# Side-chain swaps in a nanobody designed against YgiN

The target was the quinol monooxygenase YgiN from the Terrabacteria group: MSRYGMNVKFTAQPGQREALADILLEAAELARPDRDCELYIVHVSDTEPDTIWVNEVWSSKDAHDAALALEETRASIQRAMPLIAGVEAISLLPLGGKGL

The starting binder was a 126-residue nanobody: QVQLVESGGGLVQAGGSLRLSCAASGRIDSNYPMGWFRQAQGKEREFVATIIQIFGLTYYTNSVKGRFTISRDDATNTVYLQMNSLKPEDTAIYYCAARPGIIVDLLKKAEGYNYWGQGTQVTVSS

Here is the predicted structure of the unmutated complex.
């Protein structure tokens, strides 16, 4: 029923932000045909050189969880893990907005 | 504040099974890393298993691989540790732990976790 949102802050390993961003952008392209993934935007911080922010909106939490189970998603995560120093995530309930 | 409450410990014969539960309350996001540590008498607290829900990944210490399974039910904010083929060396107090965020290099280390339960005793008799 409810849309599911996430704001995810990735801290890349030193010198690895660009490589990590590339993997996240590939994930965004793989998600493009998935109608349940309503928004997937990858940002780099303009002040923190190791920081990436990802904003996600999904049609439901179940849809998000199902995407995590896909073999292609799991493969992308395995490639990304060595490049990641930290992750902070906040789950959200989207009300709507421009772009949705 | 996050509170963690373990249950499911007890006395079991070697070869038996137990399922530990850790109910999380307060303002806990399902993306928090949650895990299990254990402390045998006279030893330091050691890593057992952790689950990273945001990535759908699990990690285990070598001595429990193939015997223990960690899982999480987001609907109830509960993490489980299914312990099969128990051995006397698994005897310990088992602690649930959580952290608001992931520090990858500390996932298998006690100092990487901010919230801890009170522990539940598991005793495996020969």
């Amino acid at each position: 029923m409810s849309r599911y949102g996430m704001n995810v802050k990735f801290t890349a390993q030193p010198g690895q932000r660009e490589a990590l961003a590339d993997i996240l952008l590939e994930a965004a392209e793989l998600a493009r045909p998935d109608r349940d993934c309503e928004l997937y935007i990858v940002h780099v911080s303009d002040t923190e050189p190791d920081t990436i922010w990802v904003n996600e909106v999904w049609s439901s939490k179940d849809a998000h969880d199902a995407a995590l189970a896909l073999e292609e998603t799991r493969a992308s995560i395995q490639r990304a893990m060595p490049l990641i120093a930290g992750v902070e995530a906040i789950s959200l309930l989207p009300l709507g907005g421009k772009g949705l | 504040q996050v509170q963690l409450v373990e249950s499911g410990g007890g006395l079991v014969q070697a070869g038996g099974s137990l399922r530990l539960s850790c109910a999380a309350s307060g303002r806990i996001d399902s993306n928090y890393p949650m895990g299990w540590f254990r402390q045998a008498q006279g030893k330091e607290r050691e890593f057992v298993a952790t689950i990273i829900q945001i990535f759908g990944l699990t990690y285990y210490t070598n001595s429990v691989k193939g015997r223990f399974t960690i899982s999480r039910d987001d609907a109830t904010n509960t993490v489980y540790l299914q312990m099969n083929s128990l051995k006397p060396e698994d005897t310990a107090i088992y602690y649930c732990a959580a952290r608001p965020g992931i520090i990858v290099d500390l996932l298998k280390k006690a100092e990487g976790y901010n919230y801890w339960g009170q522990g539940t005793q598991v005793t495996v008799s020969s």

All structures and binding outcomes described here were computed predictions, not measurements. Residues are numbered sequentially along each chain, not by an antibody scheme.

The site combined a target strand, A85 to S91, with a hydrophobic surface including strand residues M6 and F10 and helical residues I77 and M81. The binder's CDR3 loop made backbone hydrogen bonds from I102 to target V87 and from V104 to target A85. In CDR2, I54, F55 and L57 covered the hydrophobic surface, while D29 and N31 in CDR1 hydrogen-bonded to target S91. Each mutant was compared with the parent sequence, meaning the best design at that point.

## 1. Position 102

With I to Y at position 102, the binder was expected to bind less tightly. I102 had rested against target V87 while their backbones paired. The mutant could not be placed confidently, so any crowding by the aromatic ring remained an inference. I102 was kept.

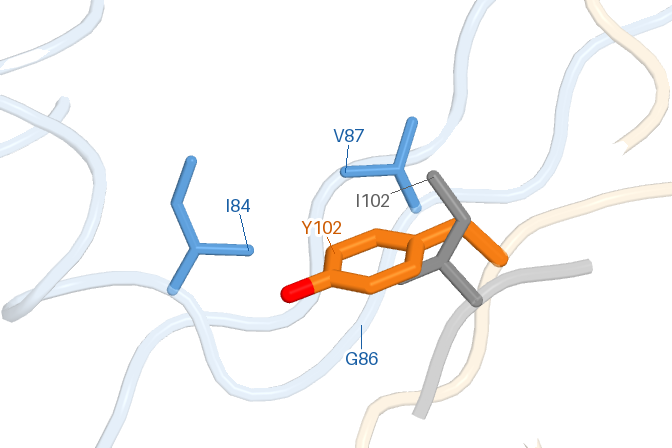
I to Y at position 102 near target I84, G86 and V87, with the old side chain gray, the new one orange and target residues blue. Only one of the repeated predictions is pictured each time, with dashes for its possible hydrogen bonds; the text counts only contacts that most of the models share.

## 2. Position 54

When I to E at position 54 was applied, predicted binding fell sharply. I54 had lain against target M6 and V8, and no reliable pose emerged for the mutant. Burying a carboxylate among those nonpolar side chains was probably costly. The swap was dropped.

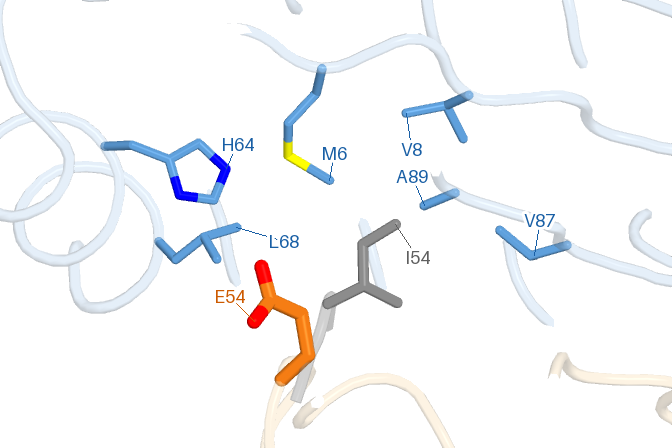
I to E at position 54, with target M6, V8, V87 and A89.

## 3. Position 59

With Y to R at position 59, the binder likely ranked below the parent sequence in predicted binding. Y59 in CDR2 had only grazed target M81, and the mutant's placement was uncertain, so the contacts did not explain the loss. Y59 stayed.

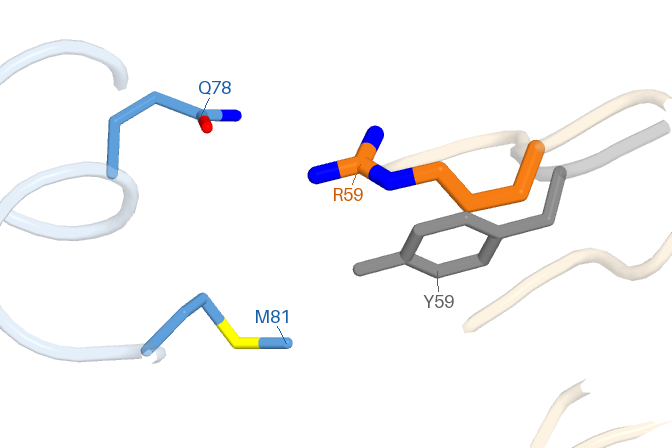
Y to R at position 59, beside target Q78 and M81.

## 4. Positions 54 and 57

With I to V at position 54 and L to V at position 57, the modelled grip on the target loosened. I54 had contacted target M6 and V8, and L57 had covered target I77 and M81. No dependable pose showed what the smaller side chains did in this background, and neither swap was kept.

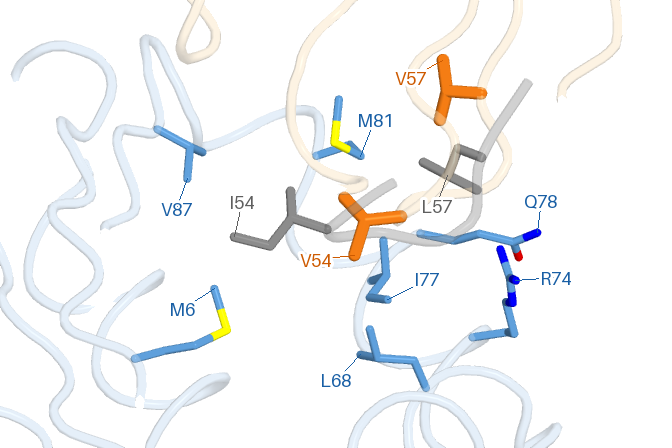
I to V at position 54 and L to V at position 57, with target M6, I77 and M81.

## 5. Positions 33, 34, 54 and 56

The mutant carrying P to A at position 33, M to V at position 34, I to L at position 54 and G to D at position 56 was predicted to bind better. Residue 54 moved from target M6 and V8 to V87 and A89. D56 preserved the backbone hydrogen bond to target R74, whose positive charge may have suited an acidic neighbor.

Binder residues 33 and 34 had no stable target contact before or after. Binder D29 lost its bond to the backbone of target S91, and binder D74 its packing against target K61. No single swap could be credited, and all four entered the parent sequence.

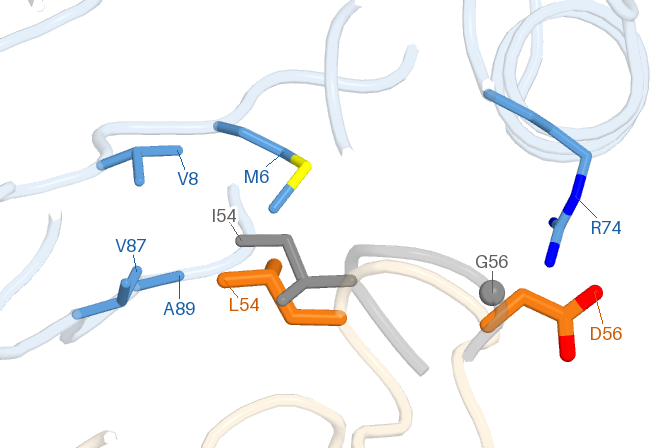
I to L at position 54 and G to D at position 56, with target M6, R74, V87 and A89.

## 6. Positions 30, 52, 57 and 103

Together, S to R at position 30, I to V at position 52, L to F at position 57 and I to V at position 103 appeared to compromise predicted binding. R30 formed a salt bridge with target D65 but approached the like charge of K61. F57 still covered target I77 and M81, and V103 remained peripheral. Target M81 lost its packing with F55 and light contact with residue 52, while gaining Y59. Repulsion or this repacking may have been responsible, and the set was discarded.

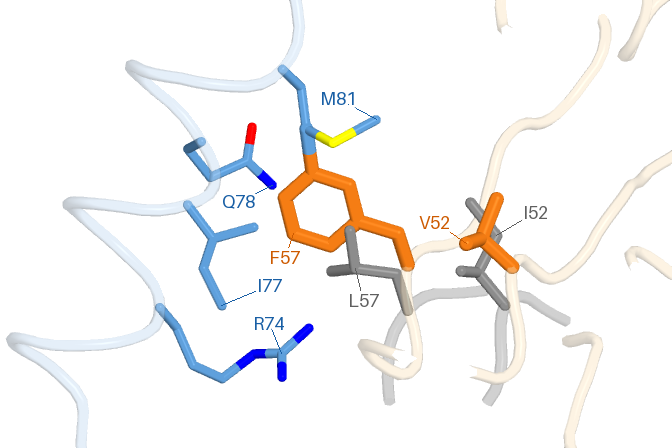
L to F at position 57 and I to V at position 52, with target I77 and M81.

## 7. Positions 54 and 102

With L to P at position 54 and I to L at position 102, weaker binding was expected. L102 preserved the backbone bond and packing with target V87, whereas P54 exchanged target V87 for M6 and retained A89. F55 left target I77 and M81 for M6 and V8, suggesting that proline had reshaped CDR2, although its effect was not isolated. The parent sequence stood.

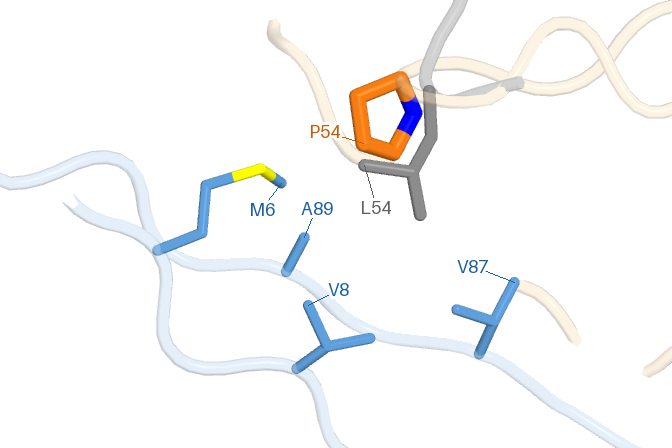
L to P at position 54, with target M6, V8, V87 and A89.

## 8. Position 102

When I to W at position 102 was applied, computed binding dropped steeply. No trustworthy pose replaced the close fit of I102 against target V87. Taken with the tyrosine mutant, this suggested that large rings fitted poorly beside the paired backbones. I102 was retained.

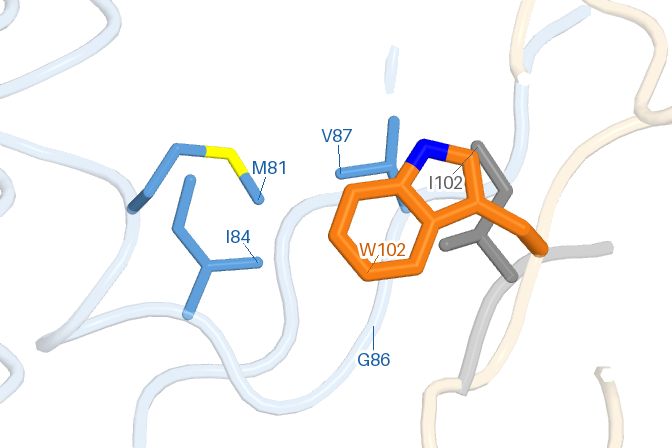
I to W at position 102, with target M81, I84, G86 and V87.

## 9. Positions 31, 57, 101 and 104

With N to S at position 31, L to I at position 57, G to P at position 101 and V to L at position 104, the binder likely fell below the parent sequence in predicted affinity. S31 kept the hydrogen bond to the backbone of target A89, and both S31 and P101 lay against target E88. I57 still met target I77 and M81. L104 stayed bonded to target A85 but traded its packing there for M81. These largely preserved contacts did not explain the decline, and the swaps were dropped.

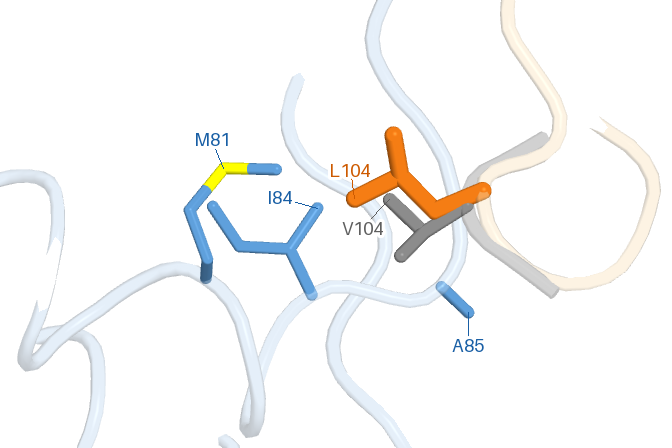
V to L at position 104, with target M81, I84 and A85.

## 10. Positions 54 and 57

With L to V at both positions 54 and 57, the predicted grip tightened. V54 kept target A89 but released V87, and V57 only brushed target R74 and I77, where L57 had covered I77 and M81. Reduced contact did not explain the gain. The same valines had fared worse in mutant 4, so their value apparently depended on one or more of binder A33, V34 and D56. Both joined the parent sequence.

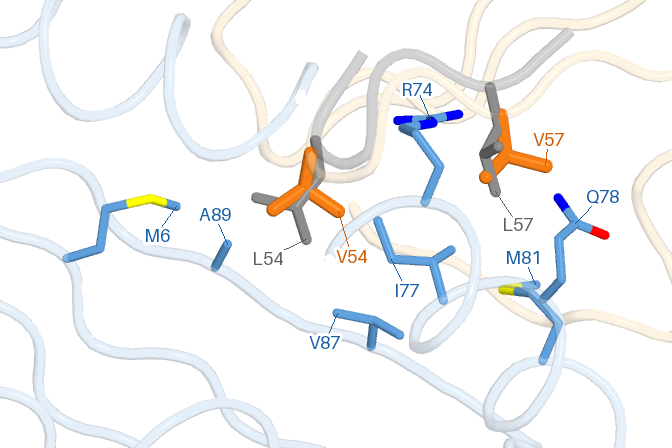
L to V at positions 54 and 57, with target I77, M81, V87 and A89.

## 11. Position 31

The mutant with N to Y at position 31 was predicted to bind far worse. N31 had contacted target E88 and A89 and hydrogen-bonded to the A89 backbone. Y31 lost that bond and reached toward target M6, V8 and V87. The pose shifted, separating F55 from target F10 and breaking the backbone bonds of F55 and D56 to target R74. New contacts, including a bond to target Q78, apparently did not compensate, and N31 stayed.

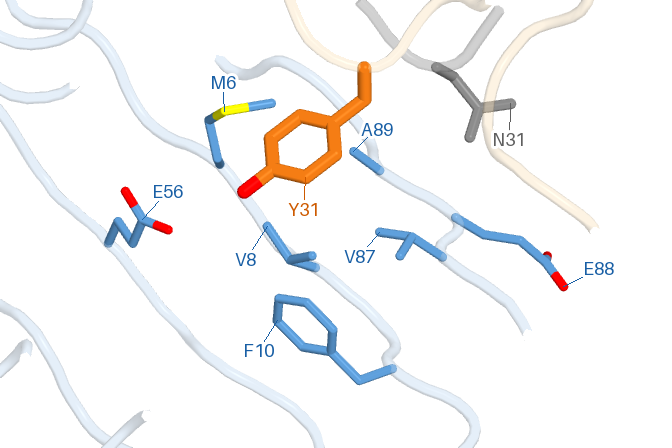
N to Y at position 31, with target M6, V8, V87, E88 and A89.

## 12. Position 30

In the predictions, S to V at position 30 appeared to boost binding. The serine's hydrogen bond to target S91 gave way to faint contacts with target Y4, M6, A89 and S91. A small hydrophobic group may have suited this partly nonpolar patch better than a hydroxyl. V30 was carried forward.

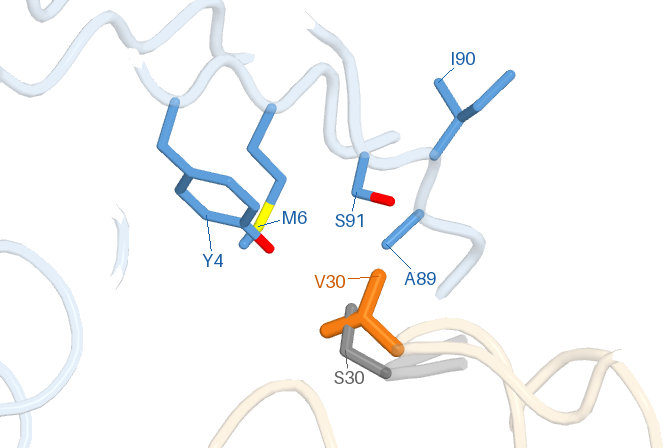
S to V at position 30, with target Y4, M6, A89, I90 and S91.

## 13. Positions 54, 55, 59 and 101

With V to I at position 54, F to Y at position 55, Y to M at position 59 and G to D at position 101, the binder was expected to bind less tightly. Y55 kept target F10, reached L68 and hydrogen-bonded to target E56, but gave up I77, M81 and V87. I54 spread across target V87 to A89, M59 stayed marginal, and D101 made no lasting contact. The new hydroxyl may have drawn the ring from its hydrophobic seat, though no swap was tested alone. None was kept.

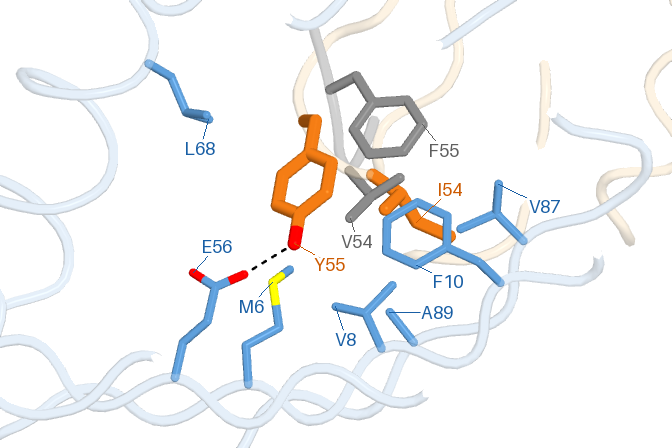
F to Y at position 55 and V to I at position 54, with target F10, E56, L68 and V87.

## 14. Position 31

When N to Q at position 31 was applied, predicted binding went down. Q31 still touched target A89 but no longer bonded to its backbone, and V54 lost its packing on the same residue. The extra methylene probably misplaced the amide, and N31 was retained.

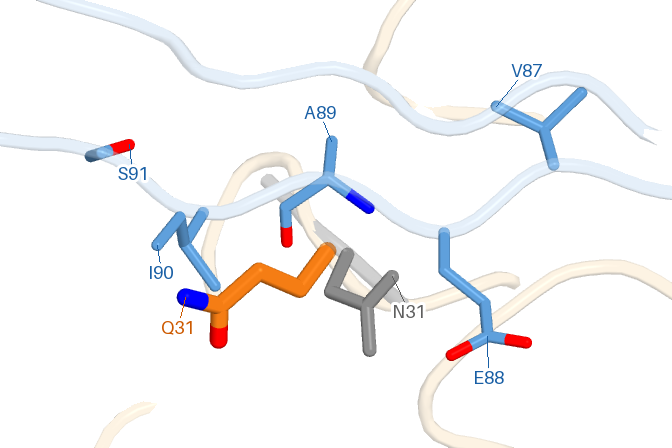
N to Q at position 31, along target V87 to S91.

## 15. Position 53

With Q to I at position 53, the binder likely ranked above the parent sequence in predicted binding. Neither side chain contacted the target steadily, but V30 gained packing against target I90, and V54 against target M6. The benefit was probably indirect, perhaps through the shape of CDR2. I53 entered the parent sequence.

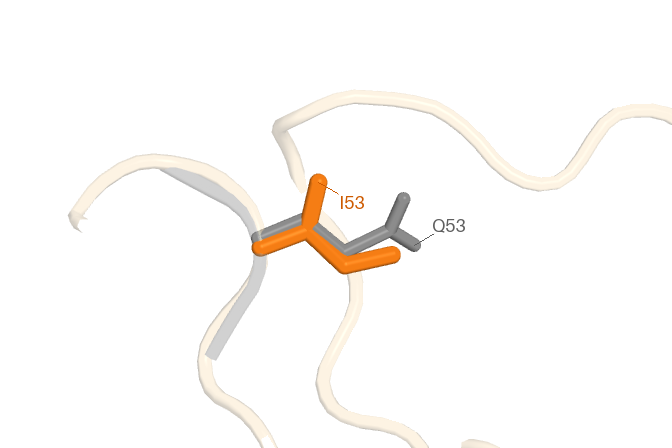
Q to I at position 53, with no target residue near enough to be drawn.

## 16. Positions 55 and 103

With F to E at position 55 and I to E at position 103, the modelled grip loosened greatly. F55 had nestled among target F10, I77, M81 and V87, whereas I103 had merely skimmed target A85. A charge in that hydrophobic pocket was the more plausible cause, but the swaps were not separated and the pose was unresolved. Both were discarded.

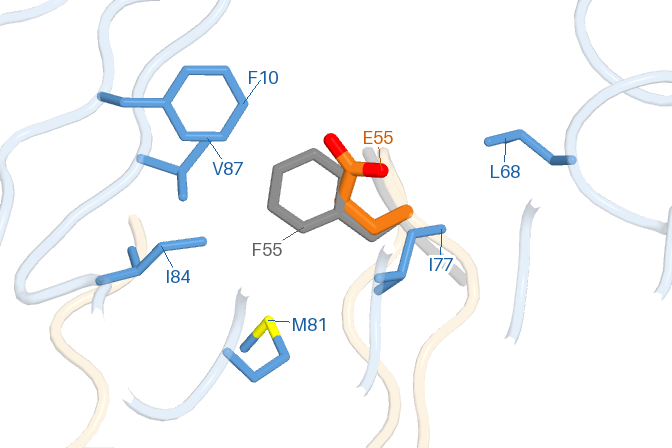
F to E at position 55, with target F10, I77, M81 and V87.

## 17. Positions 52 and 102

The mutant with I to T at position 52 and I to R at position 102 was predicted to bind far worse. I52 had lightly touched target M81, while I102 had held target V87. No reliable pose was obtained. A long, charged residue at 102 plausibly disturbed the backbone pairing, although T52 may have contributed. Both isoleucines stayed.

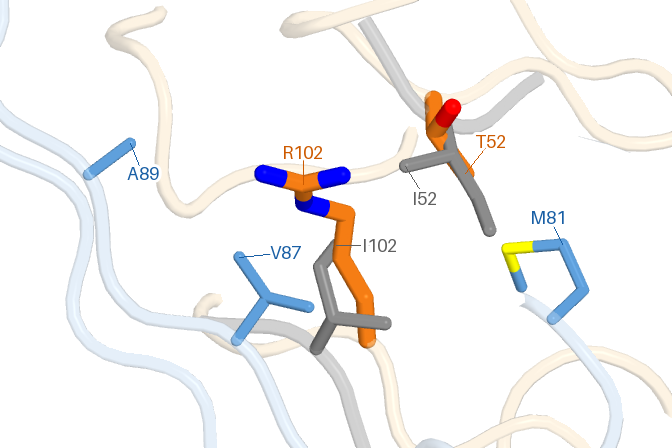
I to R at position 102 and I to T at position 52, overlaid on the parent's pose beside target M81, V87 and A89.

## 18. Position 53

As computed, I to R at position 53 appeared to compromise binding severely. Neither residue made a stable target contact, but binder R72 now sat near the like charge of target K61. Repulsion or an altered loop was possible, though the contacts did not account for so large a loss. I53 was kept.

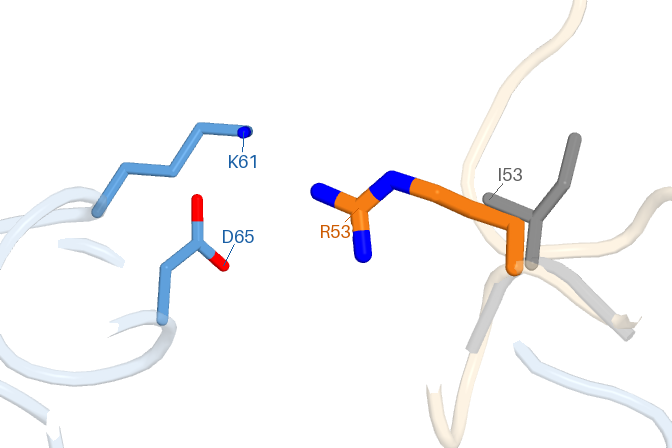
I to R at position 53, with target K61 and D65.

## 19. Positions 55, 56, 57 and 59

With F to W at position 55, D to G at position 56, V to R at position 57 and Y to W at position 59, the binder was expected to bind much less tightly. F55 had filled the hydrophobic pocket and, with D56, made backbone bonds to target R74. V57 and Y59 had made only glancing contacts. The mutant could not be positioned confidently. W55 may have been too large, but no single swap could be blamed, and the parent sequence stood.

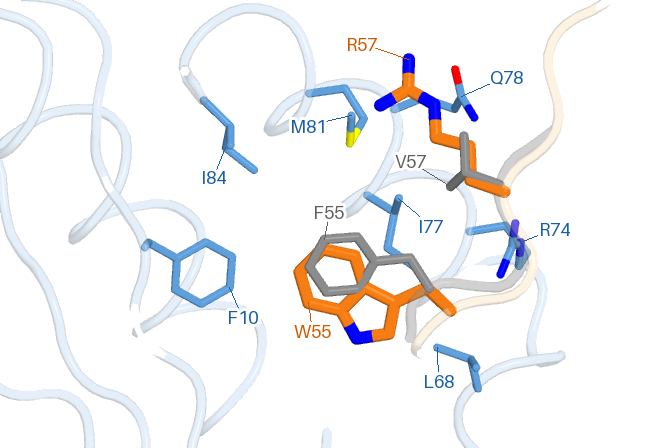
F to W at position 55 and V to R at position 57, overlaid on the parent's pose beside target F10, R74, I77 and M81.

## The final design and what the target favored

Mutant 15 was the best design overall, with far better predicted binding than the start: QVQLVESGGGLVQAGGSLRLSCAASGRIDVNYAVGWFRQAQGKEREFVATIIIVFDVTYYTNSVKGRFTISRDDATNTVYLQMNSLKPEDTAIYYCAARPGIIVDLLKKAEGYNYWGQGTQVTVSS

It differed from the start by carrying V30, A33, V34, I53, V54, D56 and V57, and its interface was predicted with confidence.

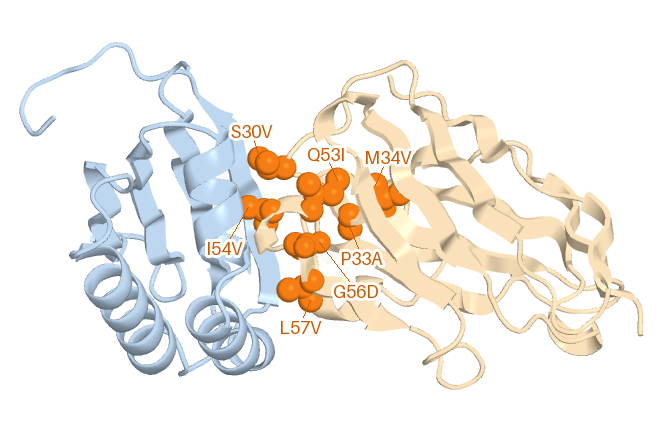
The final complex, with the target pale blue, the binder pale orange and side chains that differ from the start as orange spheres.

The predictions favored a binder that followed the target strand and filled the adjacent hydrophobic pocket. Along the strand, I102 and V104 paired their backbones with target V87 and A85 and supplied compact aliphatic packing. The short amide of N31 bonded to target E88 and the A89 backbone, while V30 lay against target A89, I90 and S91. In the pocket, phenylalanine at 55 met target F10, I77, M81 and V87, and the backbones of F55 and D56 held target R74. Binder D74 added a salt bridge to target K61, though it lay near target D65 and was never varied.

Around these anchors, the predictions favored isoleucine at 53 and valines at 54 and 57, the latter pair only once A33, V34 and D56 were present. They disfavored large rings at 102, longer side chains at 31, glutamate at 54 and arginine at 53 or 59. Every mutant that replaced F55 or put a charge at 102 also had weaker predicted binding, although those swaps always came with others.